# A minibinder interface on holo-[acyl-carrier-protein] synthase

The starting design was a 63-residue minibinder that laid two helices and their connecting loop against a mostly helical face of holo-[acyl-carrier-protein] synthase from the Terrabacteria group. All structures and binding changes described here were computational predictions, not experimental observations.

Target sequence: MNIQKKAETIAALQGREIPVIIGIGTDIVDNKRLYNILERVGERFLSRVYTPREIELCTNSKGLKAQSLAARFAGKEAVAKALGTGIGPVGWKEIEIVADASGAPTVKLTGKALEQARRQGICQTKISLSHTEEYSVAFVLLTG

Starting design: MTREERIEKLYRESLEFVREVRRAFGNRFSDEELLDFFLSEYPDTPEVREVFYRALEYLRENQ

A model of the two together, with the target as the first chain:
């Protein structure tokens, strides 16, 4: 009796303990271009794209952490791509990127983004953010 | 400055603004959102709105 084959059989019978990848998304943001728009437009851009909680998380005693905002911008785009909608059908602030107790990025969906996720049977969103001085990148997996 | 010169300057500035935002973010913002951002630097008047929408129409036709 093969332990691996038994495990595969049990998982197949249960079905729900093996996550199914429903969507994948990635995005890369040019940090300088985001910084330029932040400088020129300022608060109107921030309030349109980010929730108050995201702005708070990206602010310290020295001001806005622009790289953290760029990473979250890439994150929102990546989630929208993984949902299959892009931004437009789902809003910027309906995809909120906050942190768990360990400081790792997590995604909260509301509004039309949440409705879309529910229609697709998505139960879990995984996100990873990374950046250099010049670019920010996000990778998103949606599983059901 | 004449009204015509002011309108031409506003039109050019509208084009430059939309191109800058689209270069940074692609077509992720609606026409209304782009106008809202533009109004951070310009007064919210019917004239500014009209000229800005003419700039958007030009860019749509001349991608």
């Amino acid at each position: 009796m093969n332990i691996q084959k038994k495990a595969e059989t049990i998982a197949a019978l249960q079905g729900r303990e093996i996550p199914v990848i429903i969507g994948i998304g990635t995005d890369i943001v040019d940090n300088k271009r985001l910084y330029n728009i932040l400088e020129r437009v300022g608060e109107r851009f921030l309030s349109r794209v980010y929730t108050p909680r995201e702005i708070e998380l990206c602010t310290n005693s020295k001001g806005l952490k622009a790289q953290s905002l760029a990473a979250r911008f890439a994150g929102k785009e990546a989630v929208a791509k993984a949902l299959g909608t892009g931004i437009g059908p789902v809003g910027w602030k309906e995809i909120e990127i906050v942190a768990d107790a360990s400081g790792a990025p997590t995604v909260k969906l509301t509004g039309k983004a949440l409705e879309q996720a529910r229609r697709q049977g998505i139960c879990q969103t995984k996100i990873s953010l990374s950046h250099t001085e010049e670019y920010s990148v996000a990778f998103v997996l949606l599983t059901g | 400055m004449t009204r015509e010169e002011r309108i031409e300057k506003l039109y050019r500035e509208s084009l430059e603004f939309v191109r800058e935002v689209r270069r940074a973010f692609g077509n992720r913002f609606s026409d209304e959102e782009l106008l809202d951002f533009f109004l951070s630097e310009y007064p919210d008047t019917p004239e500014v709105r009209e000229v800005f929408y003419r700039a958007l129409e030009y860019l749509r036709e001349n991608q």

The binder's first helix ran along target R33, I37 and R40, its loop reached target E77 and W92, and its second helix faced target R44 and R48. Binder F25, F29 and F37 converged on target F45. Each candidate was made from the working design, the best one up to that point, and compared with it.

## The loop and its flanking helices

The first candidate combined R28→D and D36→A. Binder R28 had rested against target W92 and formed a salt bridge with E77, close to the like charge of K81, while binder D36 had paired with target R44 and R48. The combination was predicted to be damaging, and no reliable bound structure emerged. Lost salt bridges may have been responsible, but the two effects could not be separated.

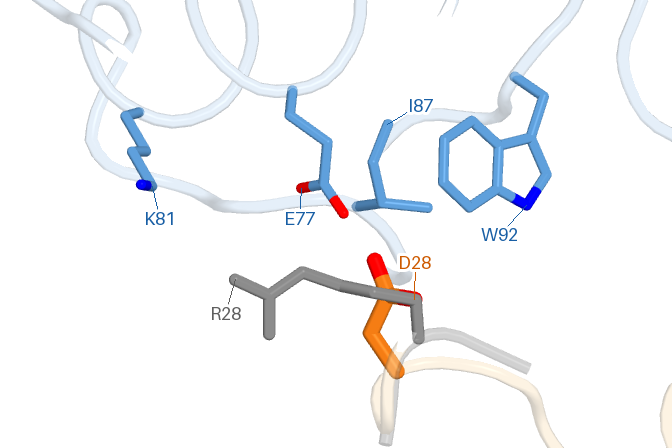
R28→D overlaid on the earlier pose, with the old side chain in gray, the new one in orange and target E77, K81, I87 and W92 in blue. These views use one predicted model apiece and draw its polar contacts as dashes; the description keeps to bonds found in a majority of the models.

F17→L and E33→K altered one residue in each helix. Binder F17 had touched target R40 and V41, and binder E33 had lain against target R48. This pair was predicted to be damaging and left the binder's placement uncertain. Either reduced hydrophobic coverage or a lysine facing an arginine could have accounted for it.

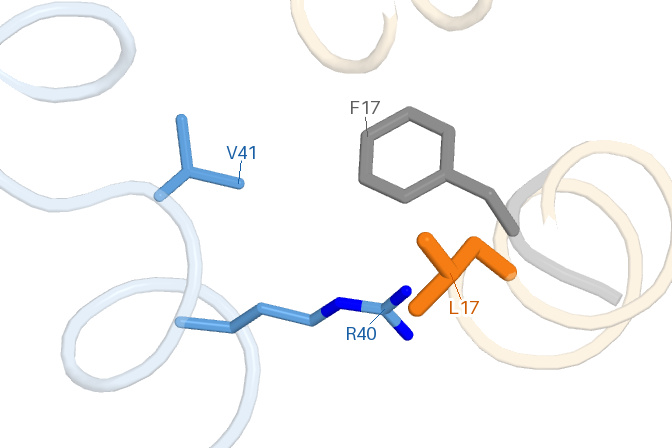
F17→L superimposed on the earlier pose, beside target R40 and V41.

R28→F put an aromatic ring in place of the loop arginine that had met target E77 and W92. The prediction was that it would be damaging. No dependable contacts could be read, though a bulky group unable to hydrogen-bond was plausibly a poor neighbor for the target's glutamate.

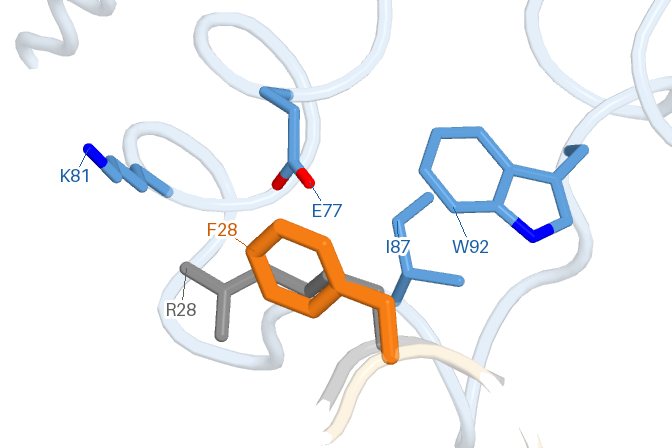
R28→F with target E77, K81, I87 and W92.

In the first helix, E20→I replaced a glutamate that had leaned on target I37 and formed a salt bridge with R40. The mutation was predicted to be damaging, with no clear docking position. Any added hydrophobic contact apparently failed to make up for the lost charge pair.

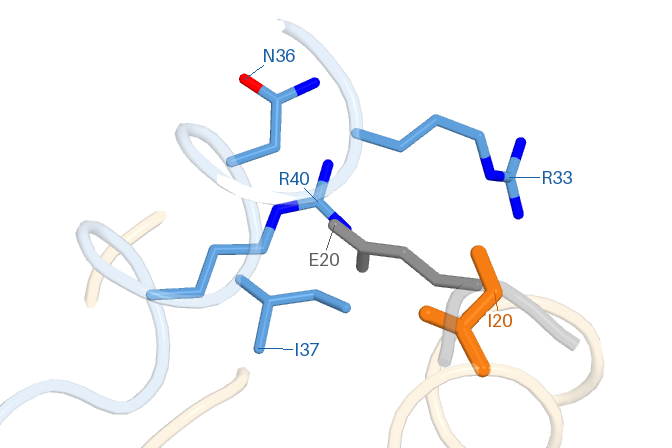
E20→I near target R33, N36, I37 and R40.

Another candidate joined R28→F to E33→Y, changing the binder's contacts with target E77 and W92 and with target R48, respectively. Together they were predicted to be damaging, and the complex could not be modelled with confidence. Tyrosine did not rescue the phenylalanine mutation, but its own effect remained unknown.

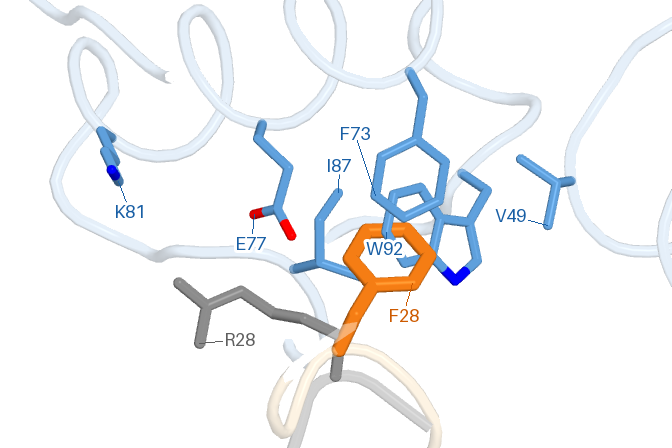
R28→F laid onto the earlier pose, among target V49, F73, E77, K81, I87 and W92.

F37→A removed a second-helix ring that had nestled among target V41, R44, F45 and R48. Its removal was predicted to be damaging. The binder had no well-defined position, probably because a methyl group could not fill the space among those side chains.

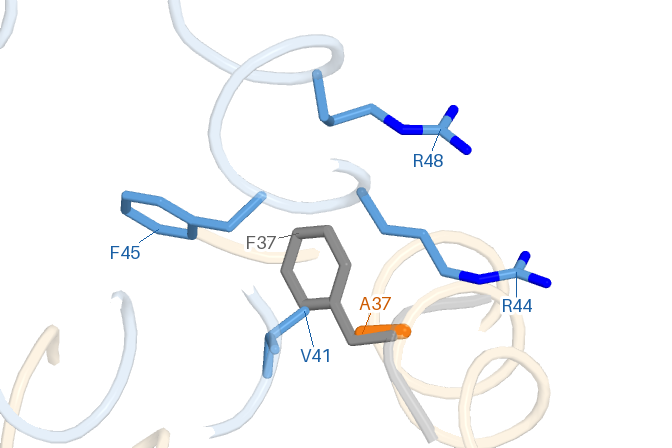
F37→A overlaid on the earlier pose, with target V41, R44, F45 and R48.

R28→S shortened the loop residue that had bridged to target E77 and touched W92. It was predicted to be strongly advantageous, and this candidate replaced the start as the working design. Binder S28 hydrogen-bonded to target E77 and still met W92. Serine likely kept a polar partner for the glutamate while removing a positive charge near target K81, and it brought neither phenylalanine's bulk nor aspartate's negative charge.

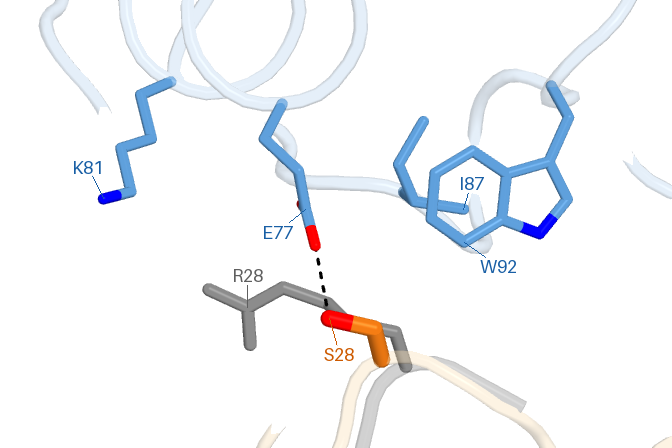
R28→S beside target E77, K81, I87 and W92.

## The second helix and the adjoining hydrophobic patch

S40→D added a charge where the binder's serine now touched target V41 and R44. It was predicted to be severely damaging. Yet the aspartate kept both contacts and gained a salt bridge with target R44, while binder E41 picked up a contact with target V41. These contacts did not explain the result, although stripping water from a carboxylate beside a valine may have been costly.

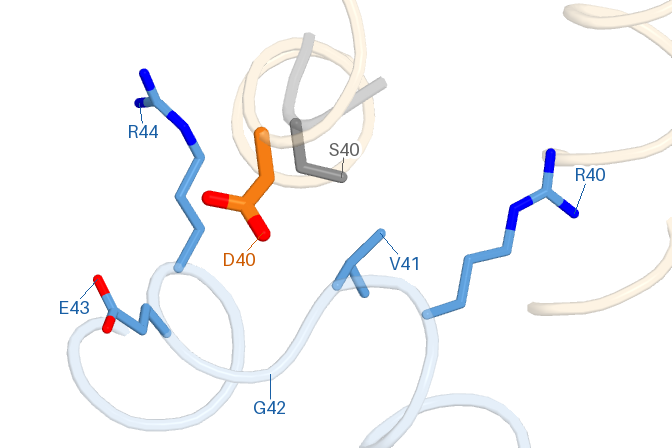
S40→D alongside target R40, V41, G42, E43 and R44.

F37→W enlarged the binder ring seated among target V41, R44, F45 and R48. Tryptophan was predicted to be highly damaging, and no trustworthy arrangement of the two chains was found. The indole may have been too large for the site.

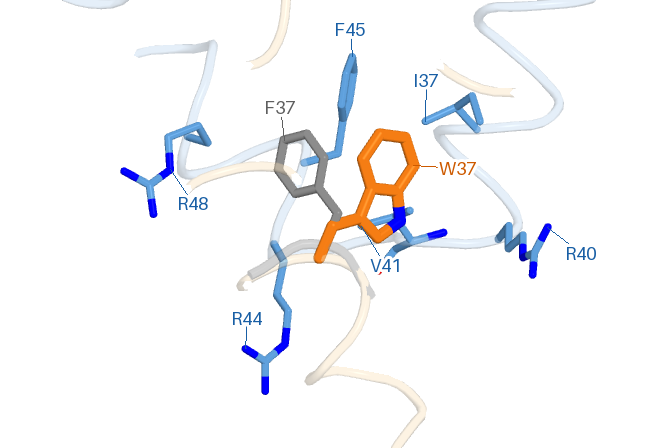
F37→W superimposed on the earlier pose, with target I37, R40, V41, R44, F45 and R48.

F37→L offered the same target residues a branched aliphatic side chain. This was also predicted to be severely damaging, with the binding mode unresolved. Taken with alanine and tryptophan, it suggested that the site suited the size and flat shape of phenylalanine, beyond mere hydrophobicity.

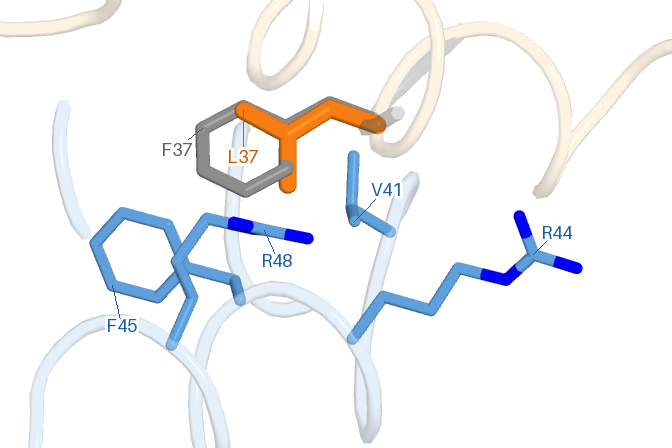
F37→L among target V41, R44, F45 and R48.

F25→W was tried together with S40→D. Binder F25, in the first helix, had contacted target L34, I37, F45 and F73, and binder S40 had met target V41 and R44. The pair was predicted to be very damaging and gave no convincing complex. Tryptophan may have crowded its site, but the aspartate had already carried a large penalty alone.

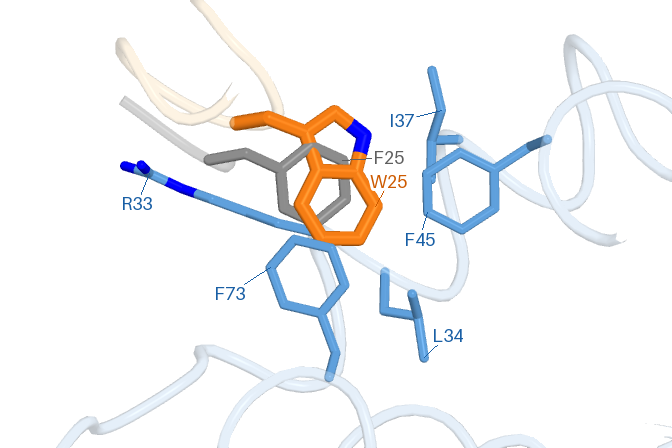
F25→W near target R33, L34, I37, F45 and F73.

E33→K, this time by itself, reversed the charge of the binder residue lying against target R48. The reversal was predicted to be highly damaging. The binder could not be placed reliably, and repulsion between the lysine and that arginine was a likely cause.

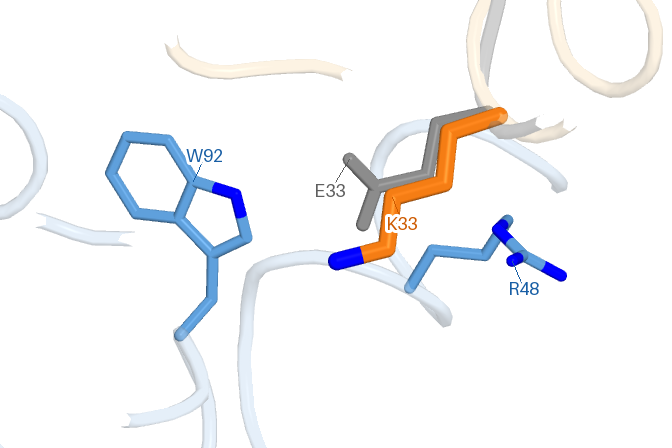
E33→K with target R48 and W92.

S40→A came with T45→S. Binder S40 had touched target V41 and R44, whereas binder T45, in a loop beyond the second helix, had made no lasting target contact. The pair was predicted to be advantageous, and both mutations entered the working design. Binder A40 touched only target V41, binder S45 still lacked a steady partner, and binder R23 stopped resting against target R33. Alanine may have suited the valine better than serine or aspartate did, though neither mutation was tested alone.

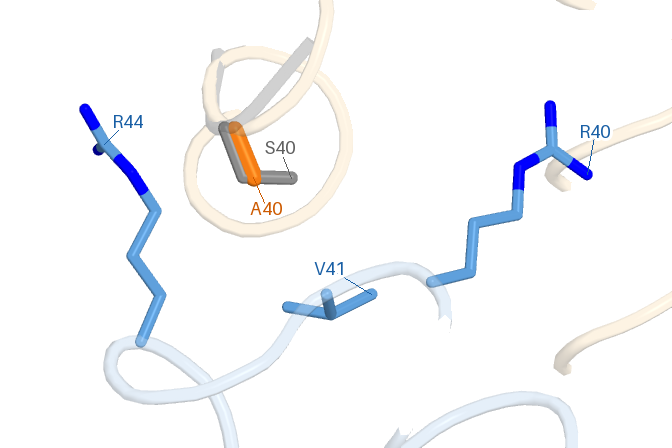
S40→A beside target R40, V41 and R44.

## The hydrophobic center and its rim

F29→L exchanged the loop ring that, in the working design, contacted target F45, V49, F73 and W92. Leucine was predicted to be severely damaging and left the bound geometry in doubt. It probably could not reproduce a phenyl ring's fit against these mostly aromatic neighbors.

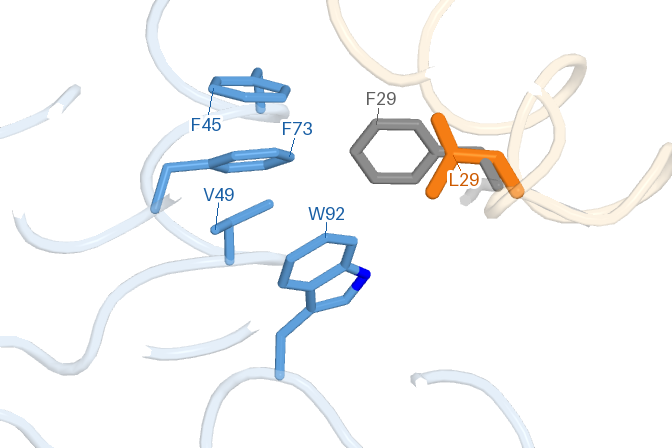
F29→L among target F45, V49, F73 and W92.

F25→L made the same substitution at the binder position facing target L34, I37, F45 and F73. Here it was predicted to be advantageous, and it was carried forward. Leucine kept the same partners while the surroundings shifted. Binder S28 reached target I87, and binder E33 hydrogen-bonded to target W92. Binder R23 again lay against target R33 but lost its backbone hydrogen bond to it, and binder D36 lost its salt bridge with target R48. The smaller side chain may have let the neighboring loop settle more closely.

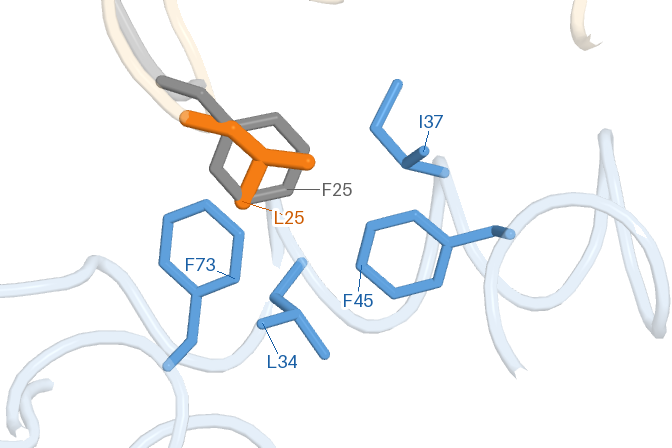
F25→L with target L34, I37, F45 and F73.

E41→W replaced a second-helix glutamate that had lain along target R40 and formed a salt bridge with it. The prediction marked this as strongly damaging. Tryptophan still touched that arginine and hydrogen-bonded to its backbone, and binder R23 and D36 recovered their lost bonds to target R33 and R48, respectively. Those gains apparently did not offset giving up the charge pair.

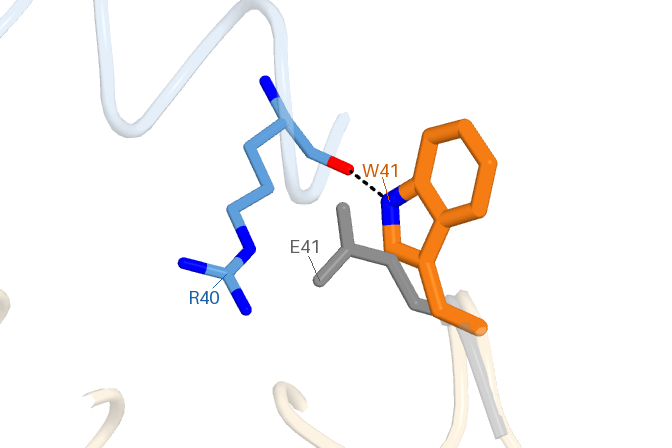
E41→W next to target R40.

F29→Y added a hydroxyl to the binder ring surrounded by target F45, V49, F73 and W92. The addition was predicted to be highly damaging, and no credible placement resulted. A polar tip may have lacked room or a hydrogen-bond partner there, which, with the leucine result, suggested a site closely matched to phenylalanine.

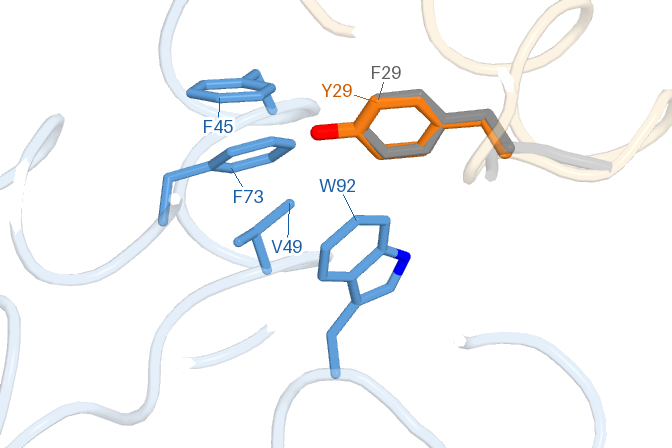
F29→Y laid onto the earlier pose, with target F45, V49, F73 and W92.

## The whole interface

The best design overall carried F25→L, R28→S, S40→A and T45→S. Relative to the start, this set was predicted to be strongly advantageous, and its interface was modelled with confidence.

Final design: MTREERIEKLYRESLEFVREVRRALGNSFSDEELLDFFLAEYPDSPEVREVFYRALEYLRENQ

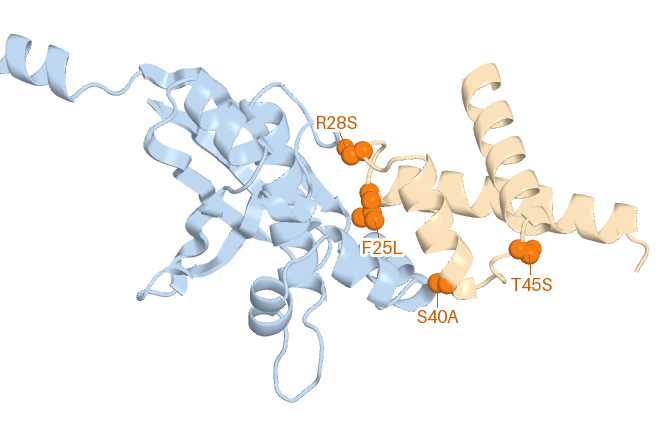
The final complex, with the target in pale blue, the binder in pale orange and the side chains that differ from the start as orange spheres.

The predictions favored a closely fitted hydrophobic center around target F45, with phenylalanine at binder positions 29 and 37 and leucine at 25. Every replacement tried at 29 or 37, whether smaller or larger, was disfavored. At binder position 28, the preference was for a small, neutral hydrogen-bonding side chain facing target E77, rather than arginine or a phenyl ring.

Around that center, the predictions favored keeping glutamates at binder positions 20 and 41 opposite target R40, and at 33 opposite target R48. Binder F17 and D36 also remained in the interface, though neither was changed alone. Hydrophobic replacements at 20 or 41 and a positive charge at 33 were changes to avoid. Not every nearby arginine called for another acid, however: at binder position 40, beside target V41, the predictions favored a small uncharged residue even though aspartate could form a salt bridge.